Substitutions in a minibinder against a Mycolicibacterium DUF3263 protein

The target is a DUF3263 domain-containing protein from Mycolicibacterium, modelled with this sequence: MRLDWYDREILTFVLDRTPRSEPPNEESFSRFGIAPHRVMRRFDAVVDVFTTHQFALEESDLNLVQRAAEFHQRV

The starting design is a helical minibinder of 77 residues: SVREELIDIGRRLARGEFTDRLLRRIDRLYAREPRYPQVAHLYHTIEDAKFEATPEAQRRHARRVGADLLADLAQAA

Folding the sequences together gives this model.
Amino acid sequence: MRLDWYDREILTFVLDRTPRSEPPNEESFSRFGIAPHRVMRRFDAVVDVFTTHQFALEESDLNLVQRAAEFHQRV
Amino acid sequence: SVREELIDIGRRLARGEFTDRLLRRIDRLYAREPRYPQVAHLYHTIEDAKFEATPEAQRRHARRVGADLLADLAQAA
């Protein structure tokens, strides 16, 4: 199973930041056309769905979701 | 235009409209404009309403999605 392209972009964008935090307003609107807290809300929702339903993801998407879950726990 | 259609959809959602007709309208818009940012976000976030336990909770979710969409469109302009 693979993540949808939008959800993958949300996860990658948040995780690739240093520090891994809410993006600046300008960057969030440029990339996703939405406010930063809605980017973070979608990030959290994707993590919740995949931790609740235990989908069998392909390796790269599984790694991405696992990294997102680790971030979610520290926050 | 895509923006005008998103505004109309956002207003309907913000009033609590959560109907098969509106969902199909969103699906058709996403099929046409999958890379338009607010279209992609709308499509994926409205799907979350299906996990709500009651029709009233679904409408509450739709209201939030609609209000957020309108706010983002106004700020993105």

The site combines the target's aromatic W5, Y6, F29 and F32 with its acidic D4, a loop from G33 to A35, and a basic helix bearing R38, R41 and R42. The binder's third helix lies against target W5 and Y6, while its fourth presents aspartates to target R38 and R41. All structures and binding outcomes here are computed, and none is measured. Each mutant is made from and compared with the incumbent, the best design so far.

The first mutant combines Y30->W, P37->H and A40->M. Binder Y30, in the second helix, hydrogen-bonds to target W5; in the third, P37 rests on target F32 and A40 on target W5 and Y6. The mutant ranks far worse and yields no reliable model of the complex. All three side chains grow, so crowding is plausible, but no single substitution can be blamed.

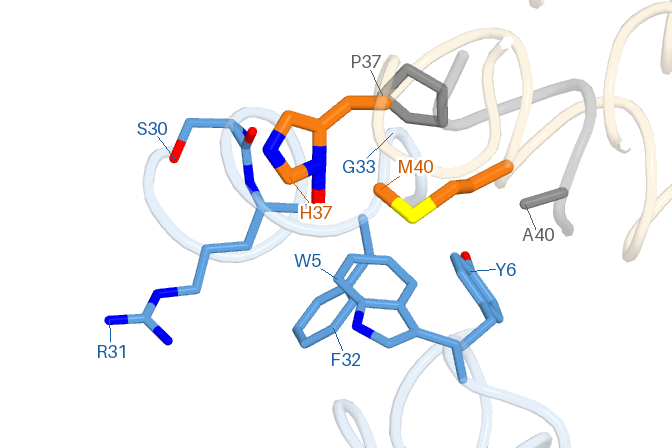
P37->H and A40->M near target W5, Y6 and F32, with old side chains gray, new ones orange and target residues blue. Dashes in these pictures mark polar contacts in a single prediction; some don't hold up in repeat predictions, and the text doesn't count them.

P34->V changes a binder loop proline that only grazes target W5. The ranking is essentially unchanged, and the starting design stays. V34 makes a backbone hydrogen bond to target W5 and contacts appear elsewhere, but binder R35 loses its packing on that tryptophan, so gains and losses may offset each other.

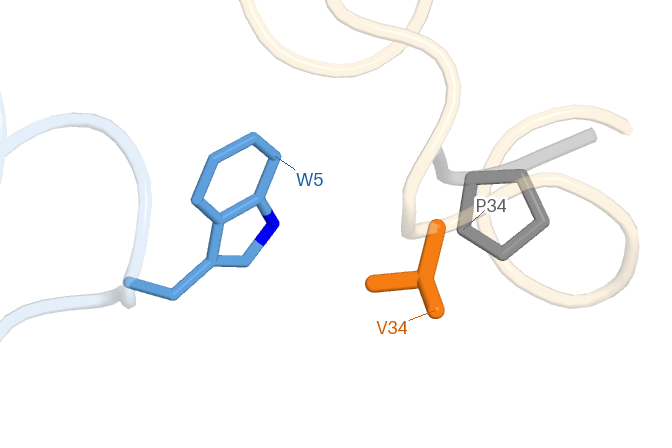
P34->V beside target W5.

In the fourth helix, Q75->E replaces a glutamine lying against target F29. Predicted binding is about the same, and the substitution is not kept. The glutamate retains that packing and adds a hydrogen bond to target N25, which may be worth little more than the bonds to water it replaces.

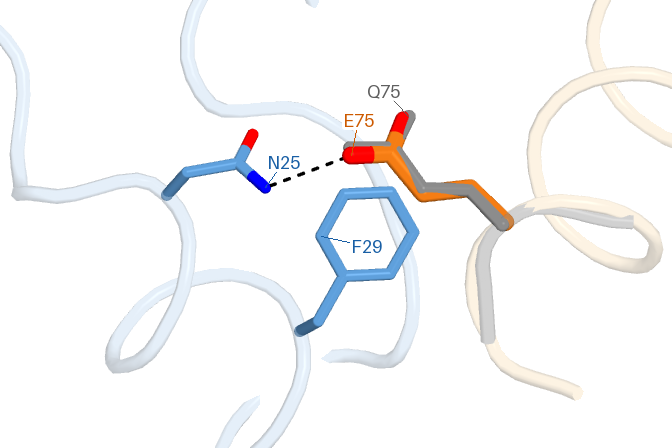
Q75->E with target N25 and F29.

The next mutant carries H44->N, D72->L and Q75->V. Binder H44 hydrogen-bonds to target D4 and touches target Y6, and Q75 meets target F29. Binder D72 nestles against target F29 and I34, pairing with target R38 and hydrogen-bonding to the backbone of target A35. This mutant is predicted to bind far worse, and its placement is uncertain. Leucine cannot reproduce the aspartate's polar bonds, a likely cost, although the other substitutions may contribute.

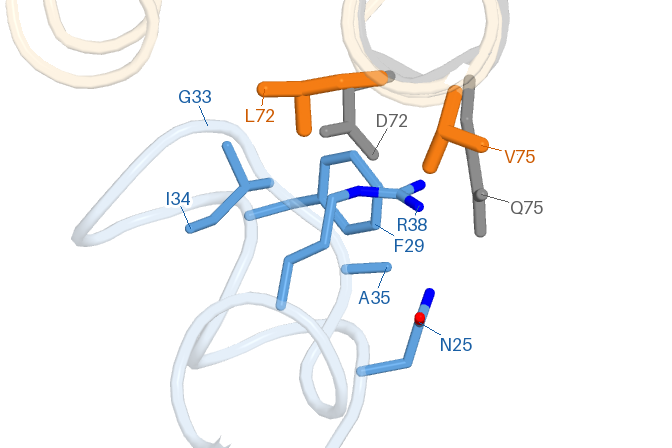
D72->L and Q75->V overlaid on the earlier design's pose, near target F29, A35 and R38.

P34->R returns to the loop proline at the edge of target W5. The mutant ranks better and becomes the incumbent. R34 forms a backbone hydrogen bond to target W5 and a salt bridge to target D4. Binder P37 settles against target W5 and Y6, while binder Y30 shifts its hydrogen bond from target W5 to D4. Valine made the same backbone bond without benefit, which suggests that the charge pair or the repacking helps here.

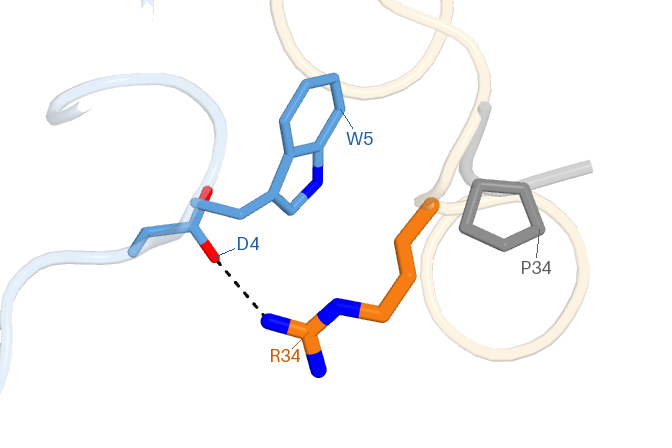
P34->R with target D4 and W5.

H41->Y, T45->S and D48->Y run along the third helix. Binder H41 hydrogen-bonds to target Y6 and touches target I34, T45 has no consistent partner, and D48 pairs with target R42. The combination ranks far worse and is dropped. No dependable pose emerges, so contacts cannot show whether the cause is the added bulk, the lost salt bridge or something else.

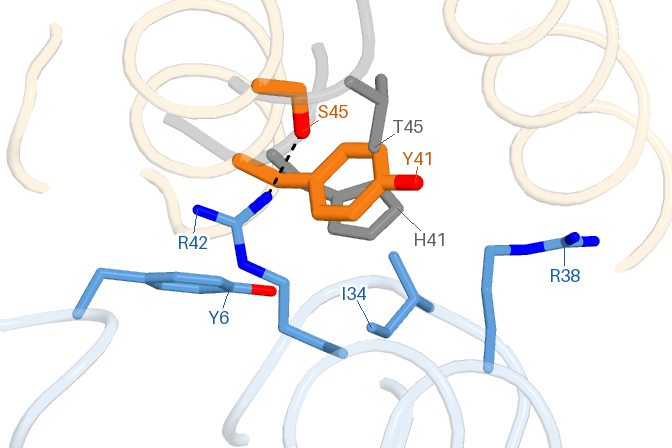
H41->Y and T45->S near target Y6, I34, R38 and R42.

Another mutant joins R34->L, Q38->L and A76->M. Binder R34 bonds to target D4 and W5, Q38 hydrogen-bonds to the backbone of target G33, and A76 brushes target F29. Predicted binding is worse, so the incumbent stands. M76 packs against target F29 and G33, but both leucines make only glancing contact. The lost polar bonds probably outweigh the added packing.

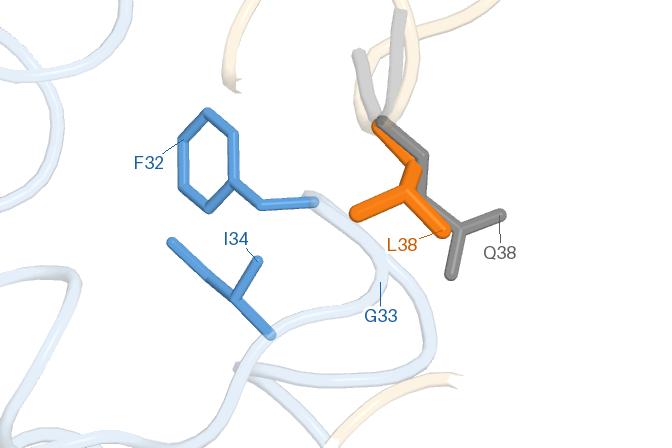
Q38->L beside target F32, G33 and I34.

Y30->M, R35->F and T45->S follow. In the incumbent, Y30 hydrogen-bonds to target D4, loop residue R35 hardly reaches target W5, and T45 remains unengaged. The mutant is predicted to bind better, and all three substitutions carry forward. F35 now lies against target W5, while M30 and S45 only skim target D4 and R42, respectively. Aromatic packing on the tryptophan may explain the gain, despite contacts lost at binder P37 and H41, but its effect is not isolated.

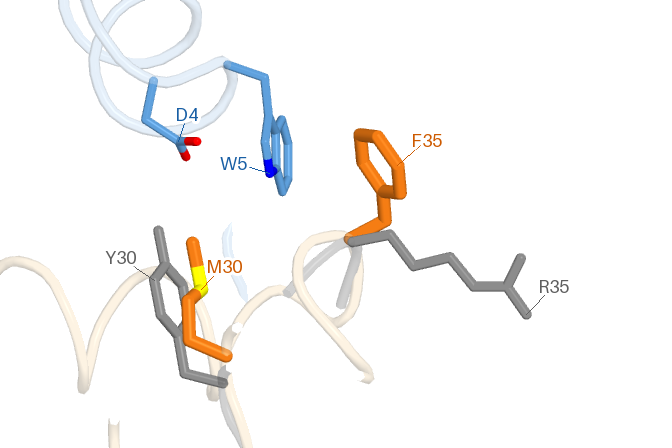
Y30->M and R35->F with target D4 and W5.

H44->W alters a third-helix histidine that hydrogen-bonds to target D4 and now contacts target D7 too. This single substitution ranks better and is retained. Tryptophan also has a ring NH, and it keeps the hydrogen bond and packing at target D4. The larger ring may bury more surface, although it gains no new partner that would explain the result.

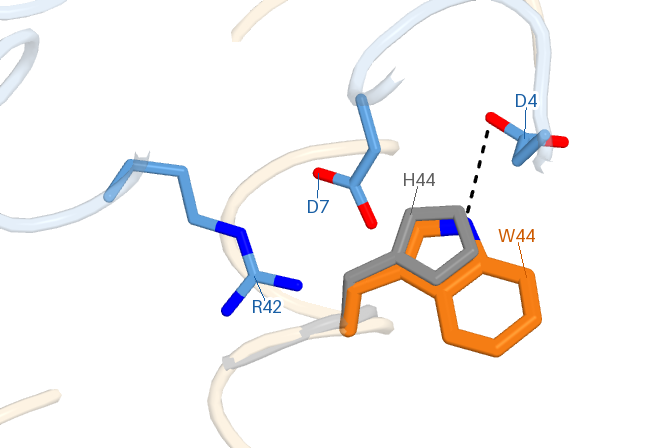
H44->W among target D4, D7 and R42.

M30->I, R34->L and F35->Y revisit the second helix and the following loop. Binder M30 lightly touches target D4, while the R34 backbone and the F35 ring both engage target W5. The result ranks far worse, with no trustworthy pose, and is discarded. A beta-branched residue in the helix, the lost charge or the added hydroxyl could each disturb this region.

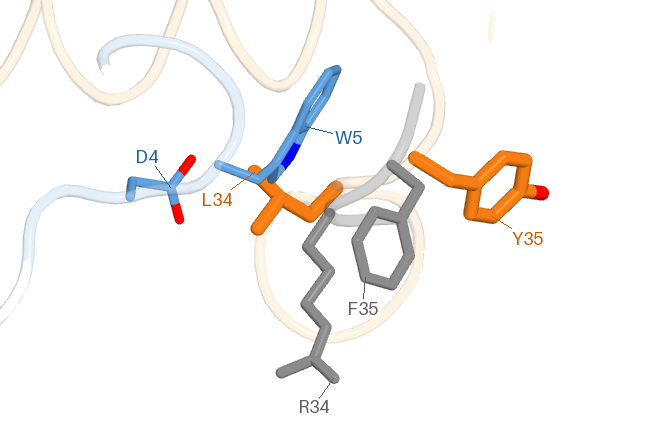
R34->L and F35->Y overlaid on the earlier design's pose, near target D4 and W5.

A40->E, D68->S and D72->N are tested together. Binder A40 sits against target W5 and Y6, D68 forms salt bridges with target R38 and R41, and D72 bonds to target R38 and A35. Binding is predicted to be far worse, and the incumbent is unchanged. Although the complex cannot be modelled with confidence, removing acids opposite the arginines and pressing a charge against aromatic rings are both likely penalties.

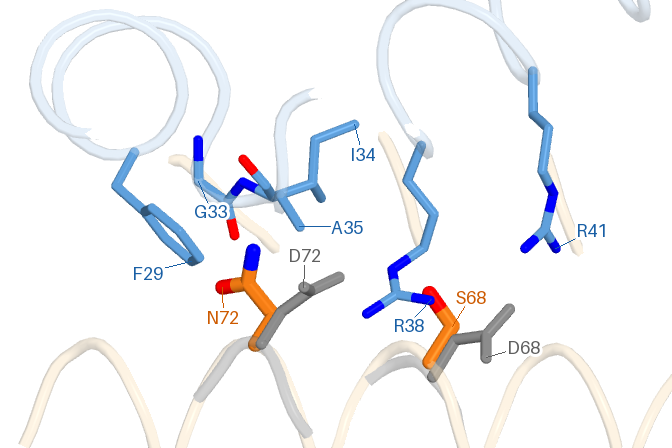
D72->N and D68->S overlaid on the earlier design's pose, near target A35, R38 and R41.

The next substitutions are H41->Y, D48->Y and A71->E. Binder H41 contacts target Y6, I34 and R42, D48 pairs with target R42, and A71, in the fourth helix, just reaches target R38. The mutant ranks better and takes over as incumbent. Y41 extends its packing to target R38; Y48 hydrogen-bonds to target D7 and covers target R42, V49 and F50. Binder E71 forms a salt bridge with target R38, and S45 hydrogen-bonds to target R42. The broader packing probably helps. Because the same tyrosines and S45 ranked far worse earlier, their value appears to depend on E71 or on the intervening M30, F35 and W44.

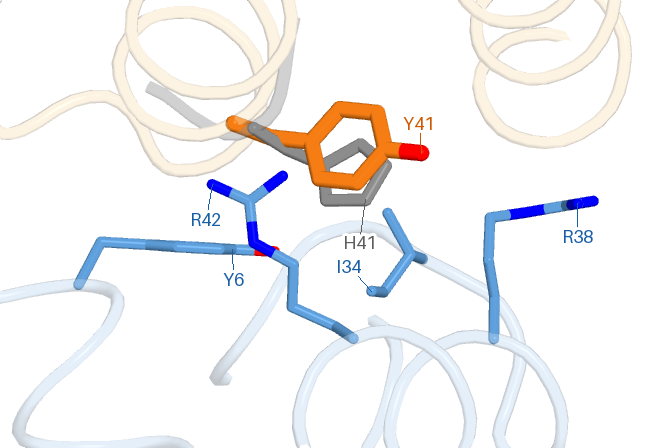
H41->Y with target Y6, I34, R38 and R42.

R34->P, P37->A and A76->G replace an arginine bonded to target D4 and W5, a proline on target F32 and an alanine on target F29. The mutant ranks level with the incumbent and is not adopted. P34 keeps the backbone bond but lacks the salt bridge, A37 meets target Y6 as well as F32, and G76 nearly loses target F29. These changes may cancel.

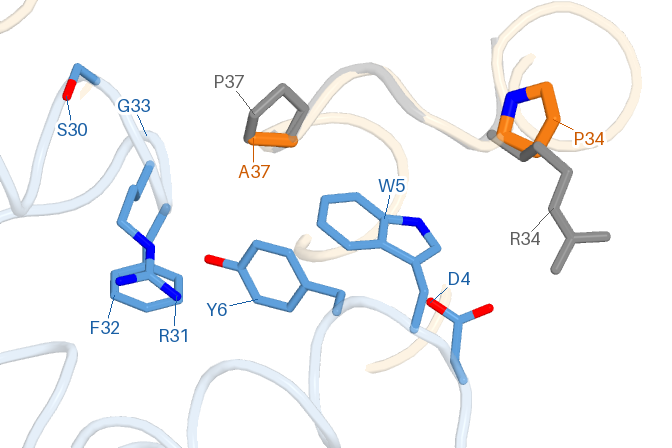
P37->A and R34->P near target D4, W5, Y6 and F32.

R34->P and P37->A are then combined with A53->P, at a binder loop alanine with no lasting target contact. The original R34 again engages target D4 and W5, and P37 target F32. This version is predicted to bind better and becomes the incumbent. P34 and A37 behave as before and P53 stays unengaged, but binder W44 gains packing on target M1 and R2, and binder F51 on target M1. The advantage over the preceding mutant could come from proline stiffening the loop, from retaining A76, or from both.

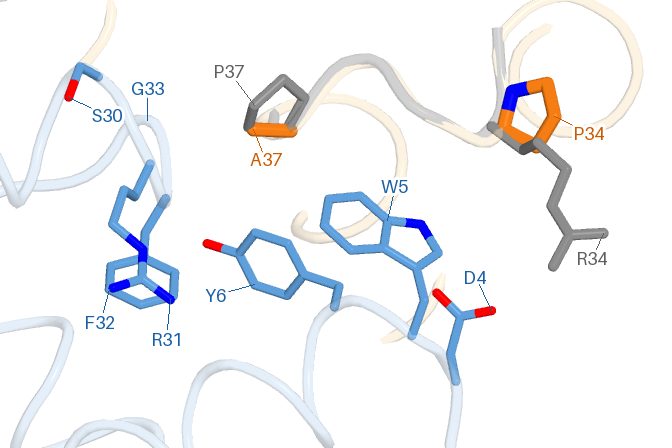
P37->A and R34->P in the mutant carrying A53->P, with target D4, W5, Y6 and F32.

A37->L, Q38->L and E71->N change an alanine against target Y6 and F32, the glutamine bonded to target G33 and the glutamate paired with target R38. The mutant ranks far worse, cannot be placed reliably and is rejected. Leucine may be too large at binder position 37, as histidine may have been, and at position 38 its side chain cannot bond to the target backbone.

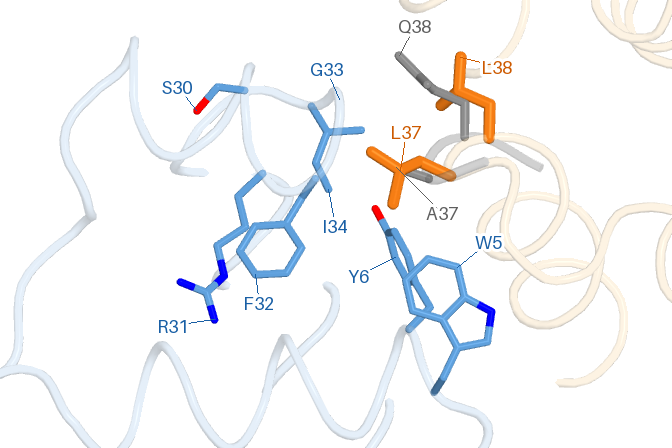
A37->L and Q38->L near target Y6, F32 and G33.

E71->A alone removes the glutamate that pairs with target R38. Predicted binding hardly changes, and the incumbent keeps E71. Alanine makes only marginal contact, so this salt bridge seems dispensable, perhaps because binder D68 and D72 already engage the same arginine.

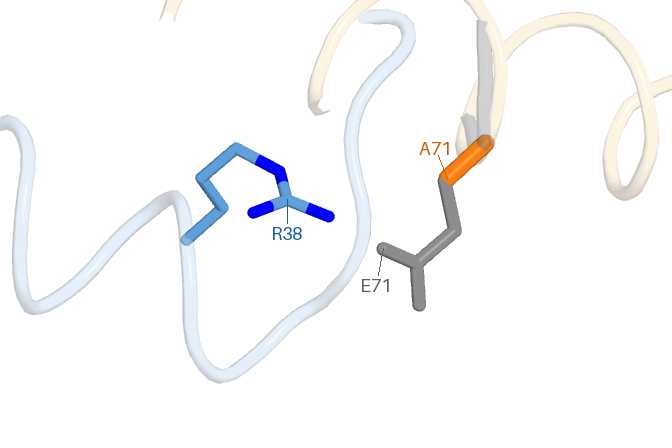
E71->A beside target R38.

The best design carries Y30->M, R35->F, P37->A, H41->Y, H44->W, T45->S, D48->Y, A53->P and A71->E, with position 34 back at proline. It ranks far better than the start, and its interface is predicted with confidence. Its sequence is: SVREELIDIGRRLARGEFTDRLLRRIDRLMAREPFYAQVAYLYWSIEYAKFEPTPEAQRRHARRVGADLLEDLAQAA

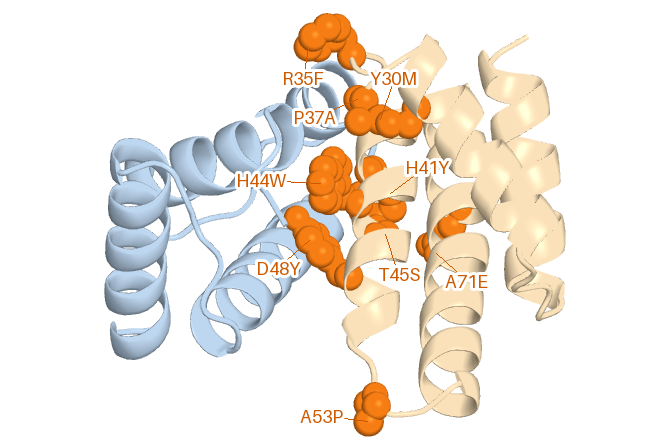
The final complex, with the target pale blue, the binder pale orange and side chains that differ from the start as orange spheres.

The predictions favor a binder with a broad aromatic face: F35 on target W5, Y41 between target Y6 and the arginines, W44 at target D4 and the N-terminus, and Y48 and F51 around target V49. Rings that also hydrogen-bond suit binder positions 44 and 48, opposite target D4 and D7. Of these residues, only W44 is tested alone, and the tyrosines depend on their context. Small residues at binder positions 37 and 40 fit against the target's own rings, while position 34 bonds through its backbone and accepts proline or arginine.

The favored polar anchors are binder Q38, at the backbone of target G33, and binder D68 and D72, facing the target's basic helix. Extra acids at binder positions 71 and 75 make little predicted difference. The changes to avoid, each judged only from combined substitutions, are bulk at binder position 37, bulk or charge at 40, leucine at 34 or 38, and loss of the aspartates at 68 and 72.